# An antibody against an integrase domain, side chain by side chain

Let's begin with a tryptophan. It sat on a strand of our target, an AP2-like integrase N-terminal domain-containing protein, where both chains of the starting antibody reached it.

Here is the target: MINYGVSSKYSFGEWSHKVYGPFKTKEQAEKWLNTEECDFREREIMSKTAAIKLAGKKAVENAIEV

And the starting Fv: VH: QVQLQQSGTELVMPGASVKMSCKASGYTFTYYDMHWVKQRPGQGLEWIGSIYAWNGKTSHNEKFKGKATLTVDESSSTAYMQLSSLTSEDSAVYFCSRPQTAREEIDYWGQGTSVTVSS VL: DIVLTQSPAILSVSPGERVSFSCRASQNIDYDLHWYQQRTNESPRLIIKYAKQLLSGIPSRFSGSGSGTDFTLSINSVESEDIADYYCQQKYSRPYTFGGGTKLELK

In silico complex, binder last:
């Protein structure tokens, strides 16, 4: 199963999202979950479809490699 | 039709432990946190902690470290909470909840598990 | 820990009246304040997220306002089904504390 990581932050009345992946293995996703980040929000693992709905198609197409 | 089904009422002796369950259905269990909330009779709600079903990582209210142990079983889509060294202060209803997230509009709650510690 | 202070403890109203519930945070929590309704012998349910966002299926007579430290839940015309306890919760930082609650009852 191909999953993406999304880091989400709500501030100043707006959501912002960073998209990571795609993850090809469960180990890759777990490594991302354990990476230090200056994000205030918790990180979530989700499907491609869920990531597109949340962060937009362009963000998913330009997902940050881990 | 997301459902969270909690285990039944517990009547226990002081000093004992109890382990309660929260079985999830209708969604992908590993994608979401499970939260636990305490409510003593006639009192408000208190956040105990959460567990991320993907990797079993927990976060606890400091008040409940050492009291509550949170686990998951991915194969049965079930979250567990064990309460140790029970006292009368632990007599309460305990809820599991899959909270609202950035991607999910509504929350879901179990029906609650009542724990009574005999005095 | 972030303390949420709800007032009053009890609101007694007649059907059709407007009511407001106050929740005050001990520090700035931006918009990360959420309102729950709990009817007698039921589980809580989320009705307002991020201070102002009404959840799907919640009647439009409910509304939320505020940011920072002062938050308000309002019902512009109370109906009998609205009789419940109401709690605010912050998710700005762990632990995700709740307010002490406000009981809404009929006169």
């Amino acid at each position: 199963m191909i999953n993406y990581g999304v880091s989400s932050k709500y501030s100043f009345g707006e959501w912002s999202h960073k998209v990571y992946g795609p993850f090809k293995t469960k180990e890759q996703a777990e490594k991302w979950l354990n990476t230090e980040e200056c994000d205030f929000r918790e990180r979530e693992i989700m499907s491609k479809t869920a990531a597109i709905k949340l962060a937009g198609k362009k963000a998913v197409e330009n997902a940050i490699e881990v | 039709q997301v459902q969270l089904q909690q285990s039944g009422t517990e009547l226990v002796m002081p000093g004992a432990s109890v382990k309660m369950s929260c079985k999830a259905s209708g969604y992908t269990f590993t994608y979401y946190d499970m939260h636990w909330v305490k409510q003593r009779p006639g009192q408000g709600l208190e956040w105990i902690g959460s567990i991320y079903a993907w990797n079993g990582k927990t976060s606890h209210n400091e008040k409940f470290k050492g009291k509550a142990t949170l686990t998951v079983d991915e194969s049965s889509s079930t979250a567990y909470m064990q309460l140790s060294s029970l006292t009368s202060e632990d007599s309460a209803v305990y809820f599991c909840s899959r909270p609202q997230t950035a991607r999910e509009e509504i929350d879901y709650w179990g029906q609650g598990t009542s724990v009574t510690v005999s005095s | 820990d972030i303390v949420l202070t709800q007032s009053p403890a009890i609101l007694s109203v007649s059907p059709g009246e407007r009511v407001s519930f106050s929740c005050r945070a001990s520090q700035n929590i931006d918009y990360d304040l959420h309102w729950y309704q709990q009817r007698t012998n039921e589980s809580p349910r989320l009705i307002i997220k991020y201070a102002k966002q009404l959840l799907s299926g919640i009647p439009s007579r409910f509304s939320g306002s505020g940011s920072g430290t002062d938050f308000t839940l309002s019902i512009n015309s109370v109906e009998s089904e609205d009789i419940a306890d109401y709690y605010c919760q912050q998710k700005y930082s762990r632990p995700y504390t709740f307010g002490g609650g406000t009981k809404l009852e009929l006169k």

Every structure and outcome you will hear about was computed, and none was measured. I'll label antibody residues HC for heavy chain or LC for light chain, numbered sequentially along each; unlabelled residues are the target's. Each trial was built on the best design so far, the working design, and compared with it.

## The heavy-chain loops

Trial 1 was HC Tyr31Ile, in CDR-H1, where the tyrosine hydrogen-bonded to Asn3 and lay against Ile45 and Met46. The change was predicted to hurt binding. The variant could not be placed reliably, so I can only suggest that this early interface depended on the tyrosine's reach.

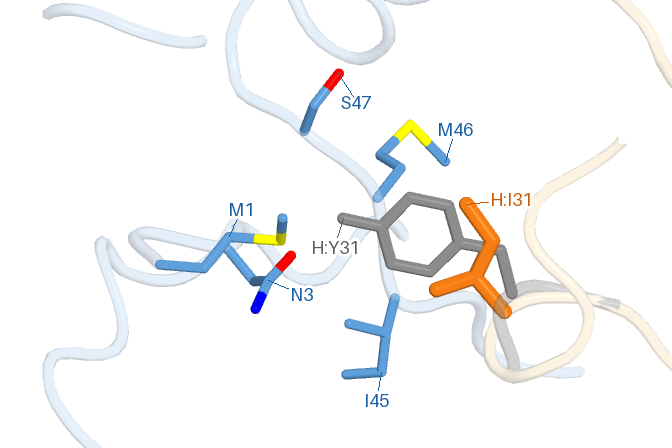
HC Tyr31Ile overlaid on the earlier pose near Asn3, Ile45 and Met46, with the old side chain gray, the new one orange and target residues blue. Dashes in these pictures mark polar contacts in a single prediction; the text counts only contacts that most of the models share.

Trial 2 combined HC Asn55Val + HC Thr101Pro + HC Ala102Leu. The asparagine, in CDR-H2, grazed Leu33; in CDR-H3, the threonine grazed Glu44 and the alanine touched Trp15 and Leu54. Note the result: predicted binding went up, and all three were carried forward. HC Val55 met Lys26 and Glu30, while HC Pro101 stayed marginal. HC Leu102 added Ser8, Glu42 and Glu44 to the alanine's contacts, its backbone hydrogen-bonding to Glu44. Better filling was plausible, but credit could not yet be assigned.

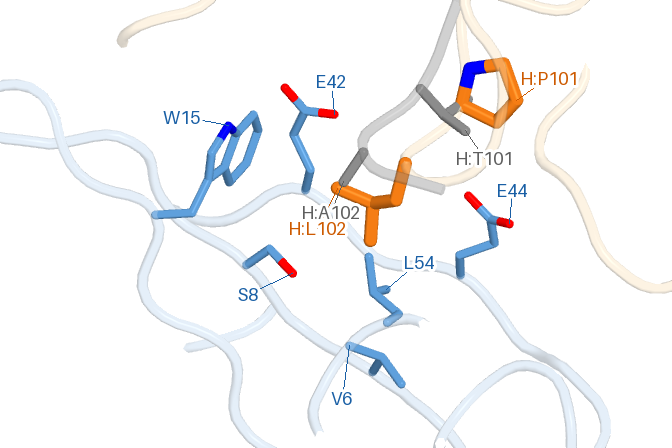
HC Ala102Leu + HC Thr101Pro beside Trp15, Glu42, Glu44 and Leu54.

Trial 3 was HC Leu102Ala alone, trimming the side chain between Trp15 and Leu54. This mutant was classed as lowering predicted affinity. Alanine kept Trp15 and the backbone bond but lost the other packing, so the leucine's nonpolar bulk apparently mattered.

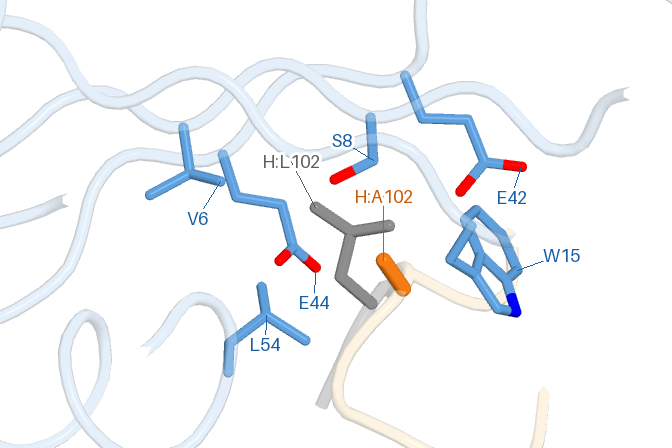
HC Leu102Ala among Ser8, Trp15, Glu44 and Leu54.

Trial 4 was HC Tyr32Ser + HC Asp33Ser + HC Val55Asn + LC Gln53Leu. The old residues, respectively, touched Glu44, formed a salt bridge with Arg43, rested on Lys26 and Glu30, and hydrogen-bonded to Tyr10. As I read the prediction, this was a loss for binding. The pose shifted, the salt bridge vanished, HC Asn55 only brushed Asn34, and HC Trp54 left Phe23, Lys26 and Ala29. LC Leu53 lay on Tyr10 and Trp15 without a hydrogen bond. Any of these could have contributed.

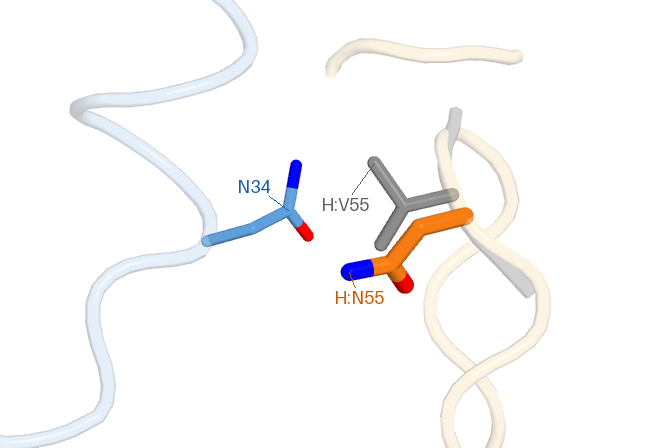
HC Val55Asn near Asn34, with the old binder overlaid on the new pose.

Trial 5, HC Arg103Leu, replaced a CDR-H3 arginine that paired with Glu44 and touched Met46 and Ala50. With this change the modelled interaction was reinforced, and the leucine stayed. It settled against Ala50, Lys53 and Leu54. That helix offered a largely nonpolar surface, counting the lysine's hydrocarbon stem, and covering it seemingly outweighed the salt bridge.

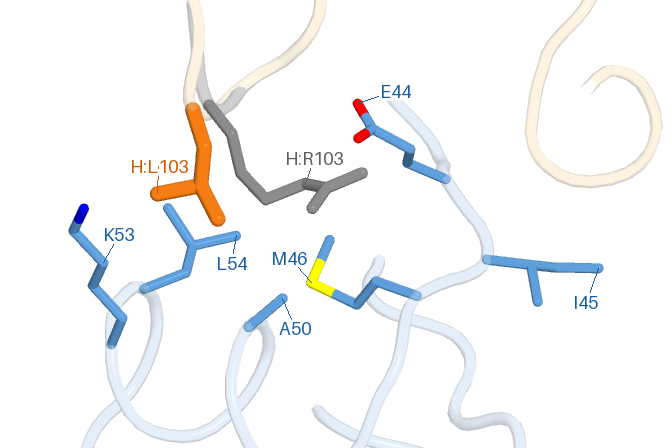
HC Arg103Leu near Glu44, Ala50, Lys53 and Leu54.

## The Tyr10 strand and the Leu54 helix

Trial 6, LC Tyr31Phe, removed the hydroxyl from a CDR-L1 ring resting on Tyr10. Predicted binding held steady against the working design, which we kept. Phenylalanine only skimmed Tyr10 and Phe12, suggesting that neither the hydroxyl nor close packing here contributed much.

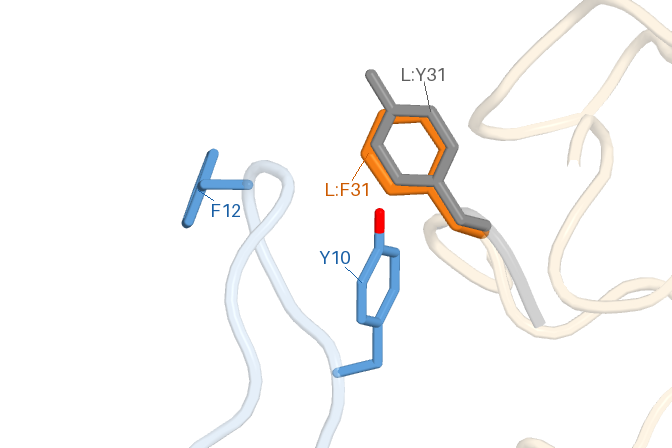
LC Tyr31Phe beside Tyr10 and Phe12.

Trial 7 was HC Leu103Ile, at the contact with Ala50, Lys53 and Leu54. The change hurt predicted binding. Isoleucine touched Met46 instead of the helix, and LC Arg94 lost a salt bridge to Asp39, though also a close approach to the like-charged Arg43. Isoleucine branches nearer the backbone than leucine, so shape probably counted as well as hydrophobicity.

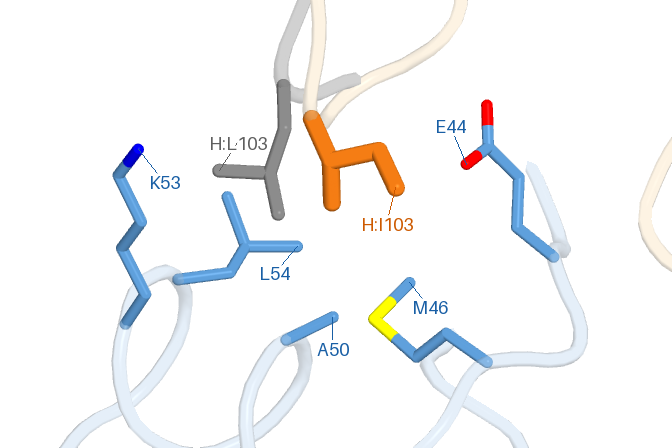
HC Leu103Ile near Met46, Ala50, Lys53 and Leu54.

Trial 8 was LC Asp32Tyr, in CDR-L1. The aspartate had originally paired with Arg41 but by now had no stable partner. Note that computed binding went up, so the tyrosine joined the working design. It hydrogen-bonded to the Tyr10 backbone and packed against Tyr10 and Arg41, while LC Tyr92 also engaged Arg41. Aromatic rings suit arginine's flat, charged end, and these gains presumably outweighed contacts lost by HC Tyr32 and HC Tyr52.

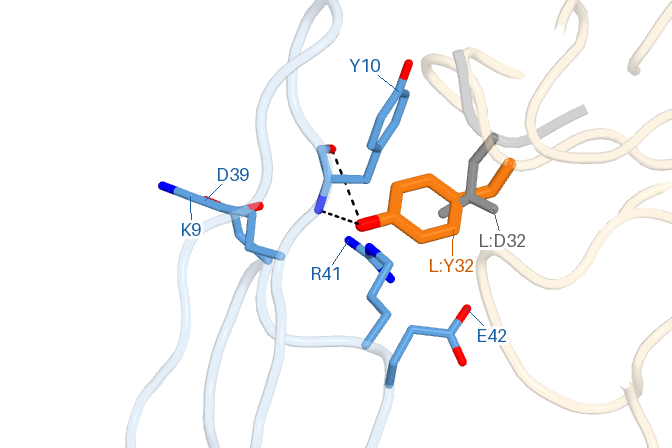
LC Asp32Tyr beside Tyr10 and Arg41.

## Around Leu33, Ile45 and Tyr10

Trial 9 was HC Tyr52Lys + LC Tyr31His + LC Tyr50His. HC Tyr52 touched Leu33 and bonded to the Arg43 backbone; LC Tyr31 lay on Tyr10; LC Tyr50 covered Tyr10 and Trp15 and bonded to Glu42. The prediction classed this mutant as sharply affinity-reducing. Yet HC Lys52 still touched Leu33, and LC His50 kept the tyrosine's partners. LC His31 bonded to the Tyr10 backbone, while LC Tyr32 lost its bond there. The contacts did not explain so large a drop.

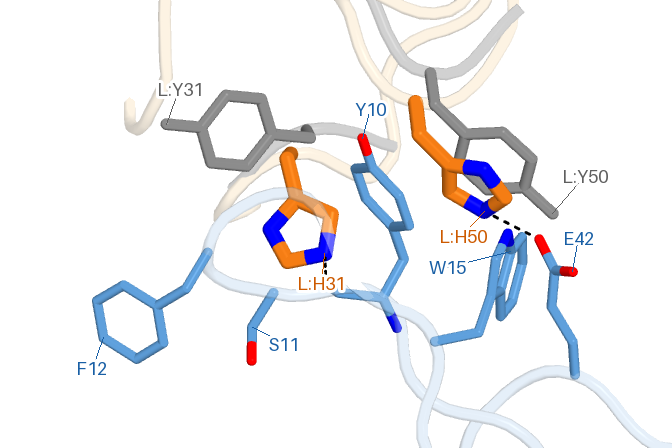
LC Tyr50His + LC Tyr31His near Tyr10, Trp15 and Glu42.

Trial 10 was HC Tyr52Leu alone, at that same CDR-H2 contact with Leu33 and Arg43. To my eye, the prediction was a non-event for binding, and the tyrosine remained. Leucine gave up the hydrogen bond but lay against Leu33 and Ile45, perhaps an even trade.

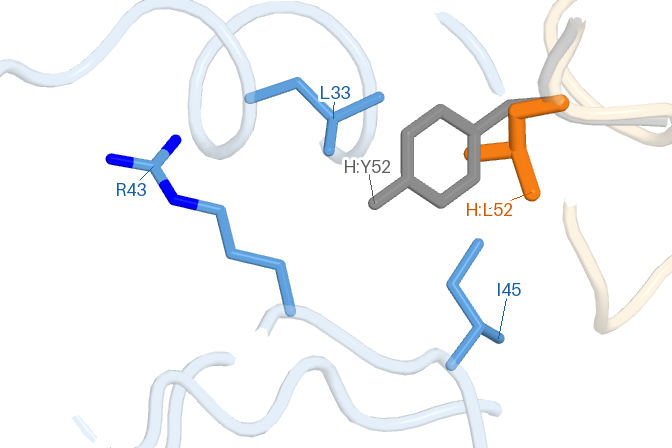
HC Tyr52Leu among Leu33, Arg43 and Ile45.

Trial 11 joined HC Tyr31Ile + HC Ala53Pro + HC Gln100Ser + LC Tyr31Gln. The HC tyrosine touched Ile45, the LC tyrosine touched Tyr10, and the other two had no lasting contact. Through these changes the predicted interaction was reinforced, and all four were adopted. Their partners stayed the same, although HC Tyr52 regained Ile45 and HC Trp54 lost Thr25. Proline and serine might have adjusted the loops, but nothing isolated the cause. Remember that HC Tyr31Ile had been unfavorable in trial 1, so its context evidently mattered.

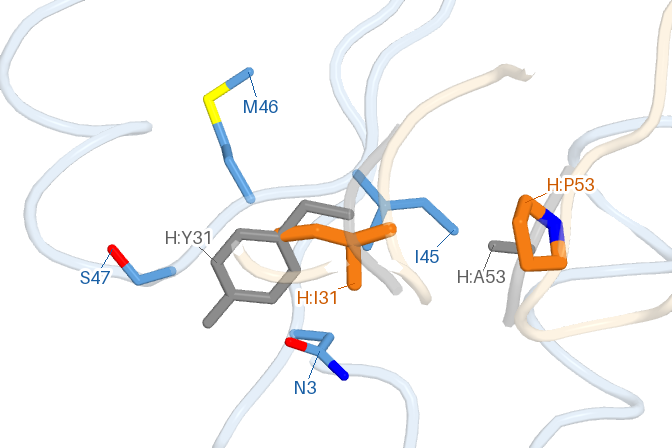
HC Tyr31Ile + HC Ala53Pro near Asn3, Ile45 and Met46.

Trial 12, LC Lys52Asn, altered a CDR-L2 residue with no regular target contact. Modelled binding stayed level with the working design, so the lysine stayed. Asparagine just brushed Tyr10, probably too lightly to matter.

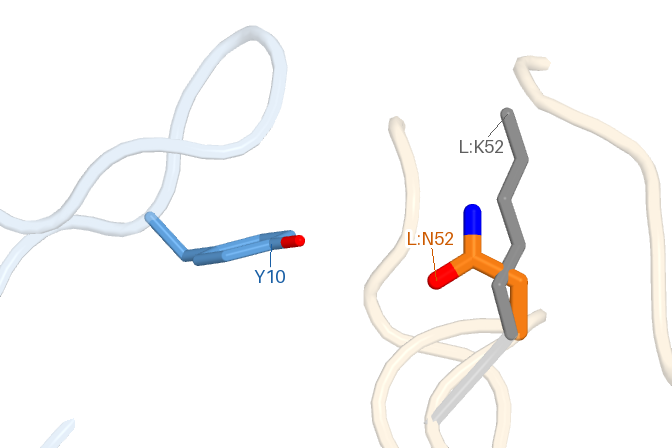
LC Lys52Asn near Tyr10.

## The strands and their flanking helices

Trial 13 was HC Lys57Gln + HC Leu102His + LC Tyr32His. The lysine touched Leu33 and bonded to Asn34, the leucine met Trp15, Glu44 and Leu54, and the tyrosine spanned Tyr10 and Arg41. The changes were predicted to hurt binding badly. HC Gln57 kept the lysine's contacts, and HC His102 even added a hydrogen bond to Glu44. LC His32 held the Tyr10 backbone but lost its packing. I suspect that loss, or a polar ring beside Trp15 and Leu54, though the trial could not separate them.

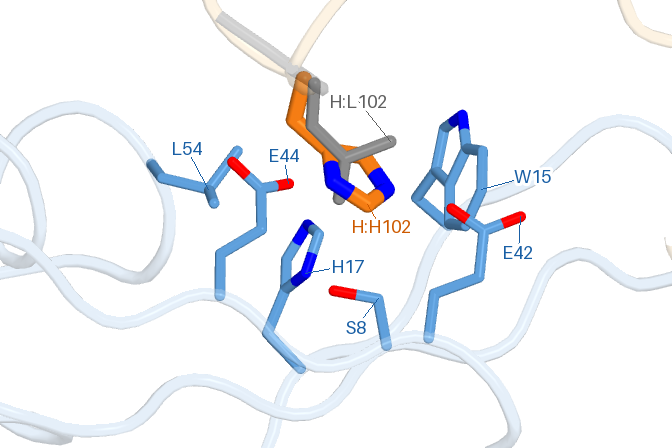
HC Leu102His among Trp15, Glu42, Glu44 and Leu54.

Trial 14 was HC Ile31Tyr + HC Val55Asn + HC Pro101Thr + HC Leu103Ile. The old residues met, in order, Ile45, Lys26, Glu44 (faintly) and the Leu54 helix. Note the size here: predicted binding went down steeply. HC Tyr31 bonded to Asn3 and HC Asn55 to Glu30, but HC Ile103 missed Lys53, and CDR-H2 lost contacts with Phe23, Leu33 and Ile45. The new hydrogen bonds apparently could not compensate. Only HC Leu103Ile had been unfavorable by itself, and it need not explain the whole drop.

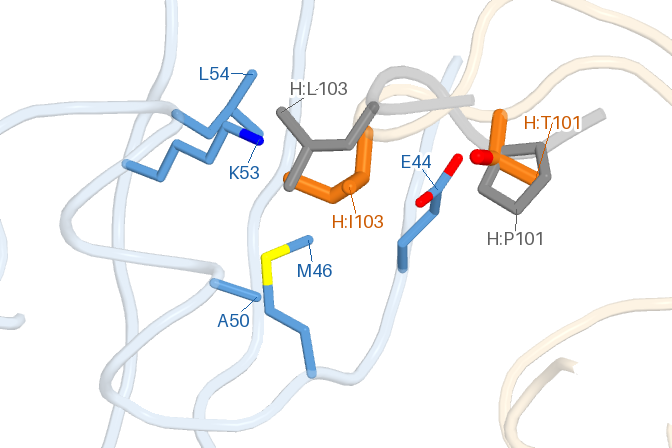
HC Leu103Ile + HC Pro101Thr near Glu44, Met46, Ala50 and Leu54.

Trial 15 was HC Trp54Lys + HC Val55Ala + HC Leu103Phe + LC Tyr32Phe. The tryptophan lay among Asn3, Phe23, Lys26, Ala29 and Ile45; the valine touched Lys26; the leucine covered the Leu54 helix; and the tyrosine met Arg41 and bonded to the Tyr10 backbone. This mutant was classed as greatly reducing computed affinity. No trustworthy pose emerged. Losing the tryptophan's broad face or the tyrosine's hydroxyl could have been costly, but that remained conjecture.

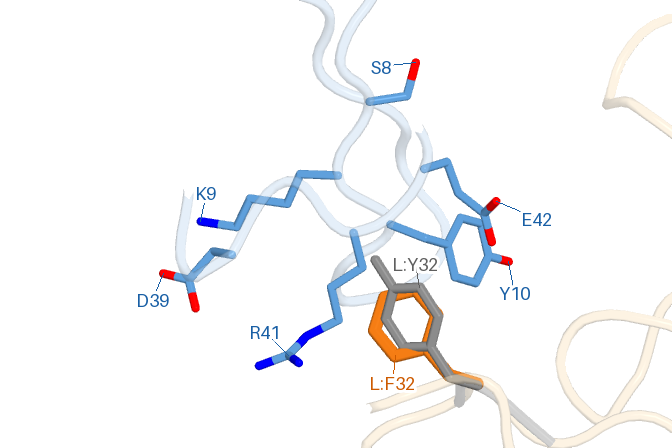
LC Tyr32Phe overlaid on the earlier pose near Tyr10 and Arg41.

Trial 16, HC Ile31Met, replaced the side chain resting on Ile45. I would call it a non-event for predicted binding, and the isoleucine remained. Methionine touched Asn3 instead, seemingly swapping one modest contact for another.

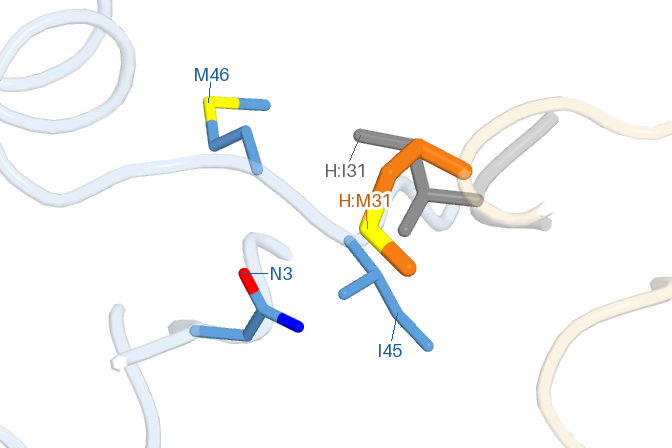
HC Ile31Met near Asn3, Ile45 and Met46.

Trial 17, HC Lys57Val, replaced the CDR-H2 lysine contacting Leu33 and Asn34. The modelled interaction was essentially undisturbed, and the lysine was kept. Valine lay against Glu30 and Leu33, so the hydrogen bond to Asn34 appeared replaceable.

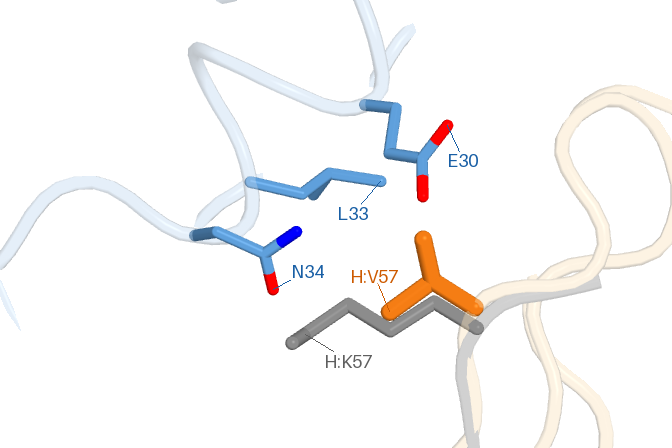
HC Lys57Val beside Glu30, Leu33 and Asn34.

## The whole interface

The best design overall came from trial 11, with a confidently modelled interface and far better predicted binding than the start. It carried HC Tyr31Ile + HC Ala53Pro + HC Asn55Val + HC Gln100Ser + HC Thr101Pro + HC Ala102Leu + HC Arg103Leu + LC Tyr31Gln + LC Asp32Tyr.

Here is its sequence: VH: QVQLQQSGTELVMPGASVKMSCKASGYTFTIYDMHWVKQRPGQGLEWIGSIYPWVGKTSHNEKFKGKATLTVDESSSTAYMQLSSLTSEDSAVYFCSRPSPLLEEIDYWGQGTSVTVSS VL: DIVLTQSPAILSVSPGERVSFSCRASQNIDQYLHWYQQRTNESPRLIIKYAKQLLSGIPSRFSGSGSGTDFTLSINSVESEDIADYYCQQKYSRPYTFGGGTKLELK

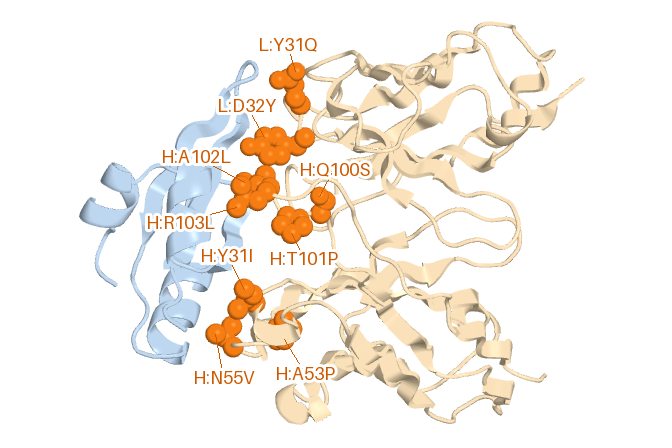
The final complex, with the target pale blue, the binder pale orange and side chains that differ from the start as orange spheres.

So what did this target want? Most clearly, the predictions favored leucine at HC 102 against Trp15 and Leu54, leucine at HC 103 along the helix, and tyrosine at LC 32 spanning Tyr10 and Arg41.

Around those, the model retained HC Trp54 by Phe23 and Ala29, HC Glu74 paired with Lys26, LC Tyr50 over Tyr10 and Trp15, and LC Tyr92 on Arg41, though none was tested alone. HC 31, HC 52, HC 57, LC 31 and LC 52 each tolerated an alternative, HC 31 depending on context.

The predictions argued against shrinking HC 102 to alanine, against arginine or isoleucine at HC 103 and, more tentatively, against histidine in place of the central leucine or tyrosines. They favored close-fitting nonpolar and aromatic side chains, even where that cost a salt bridge.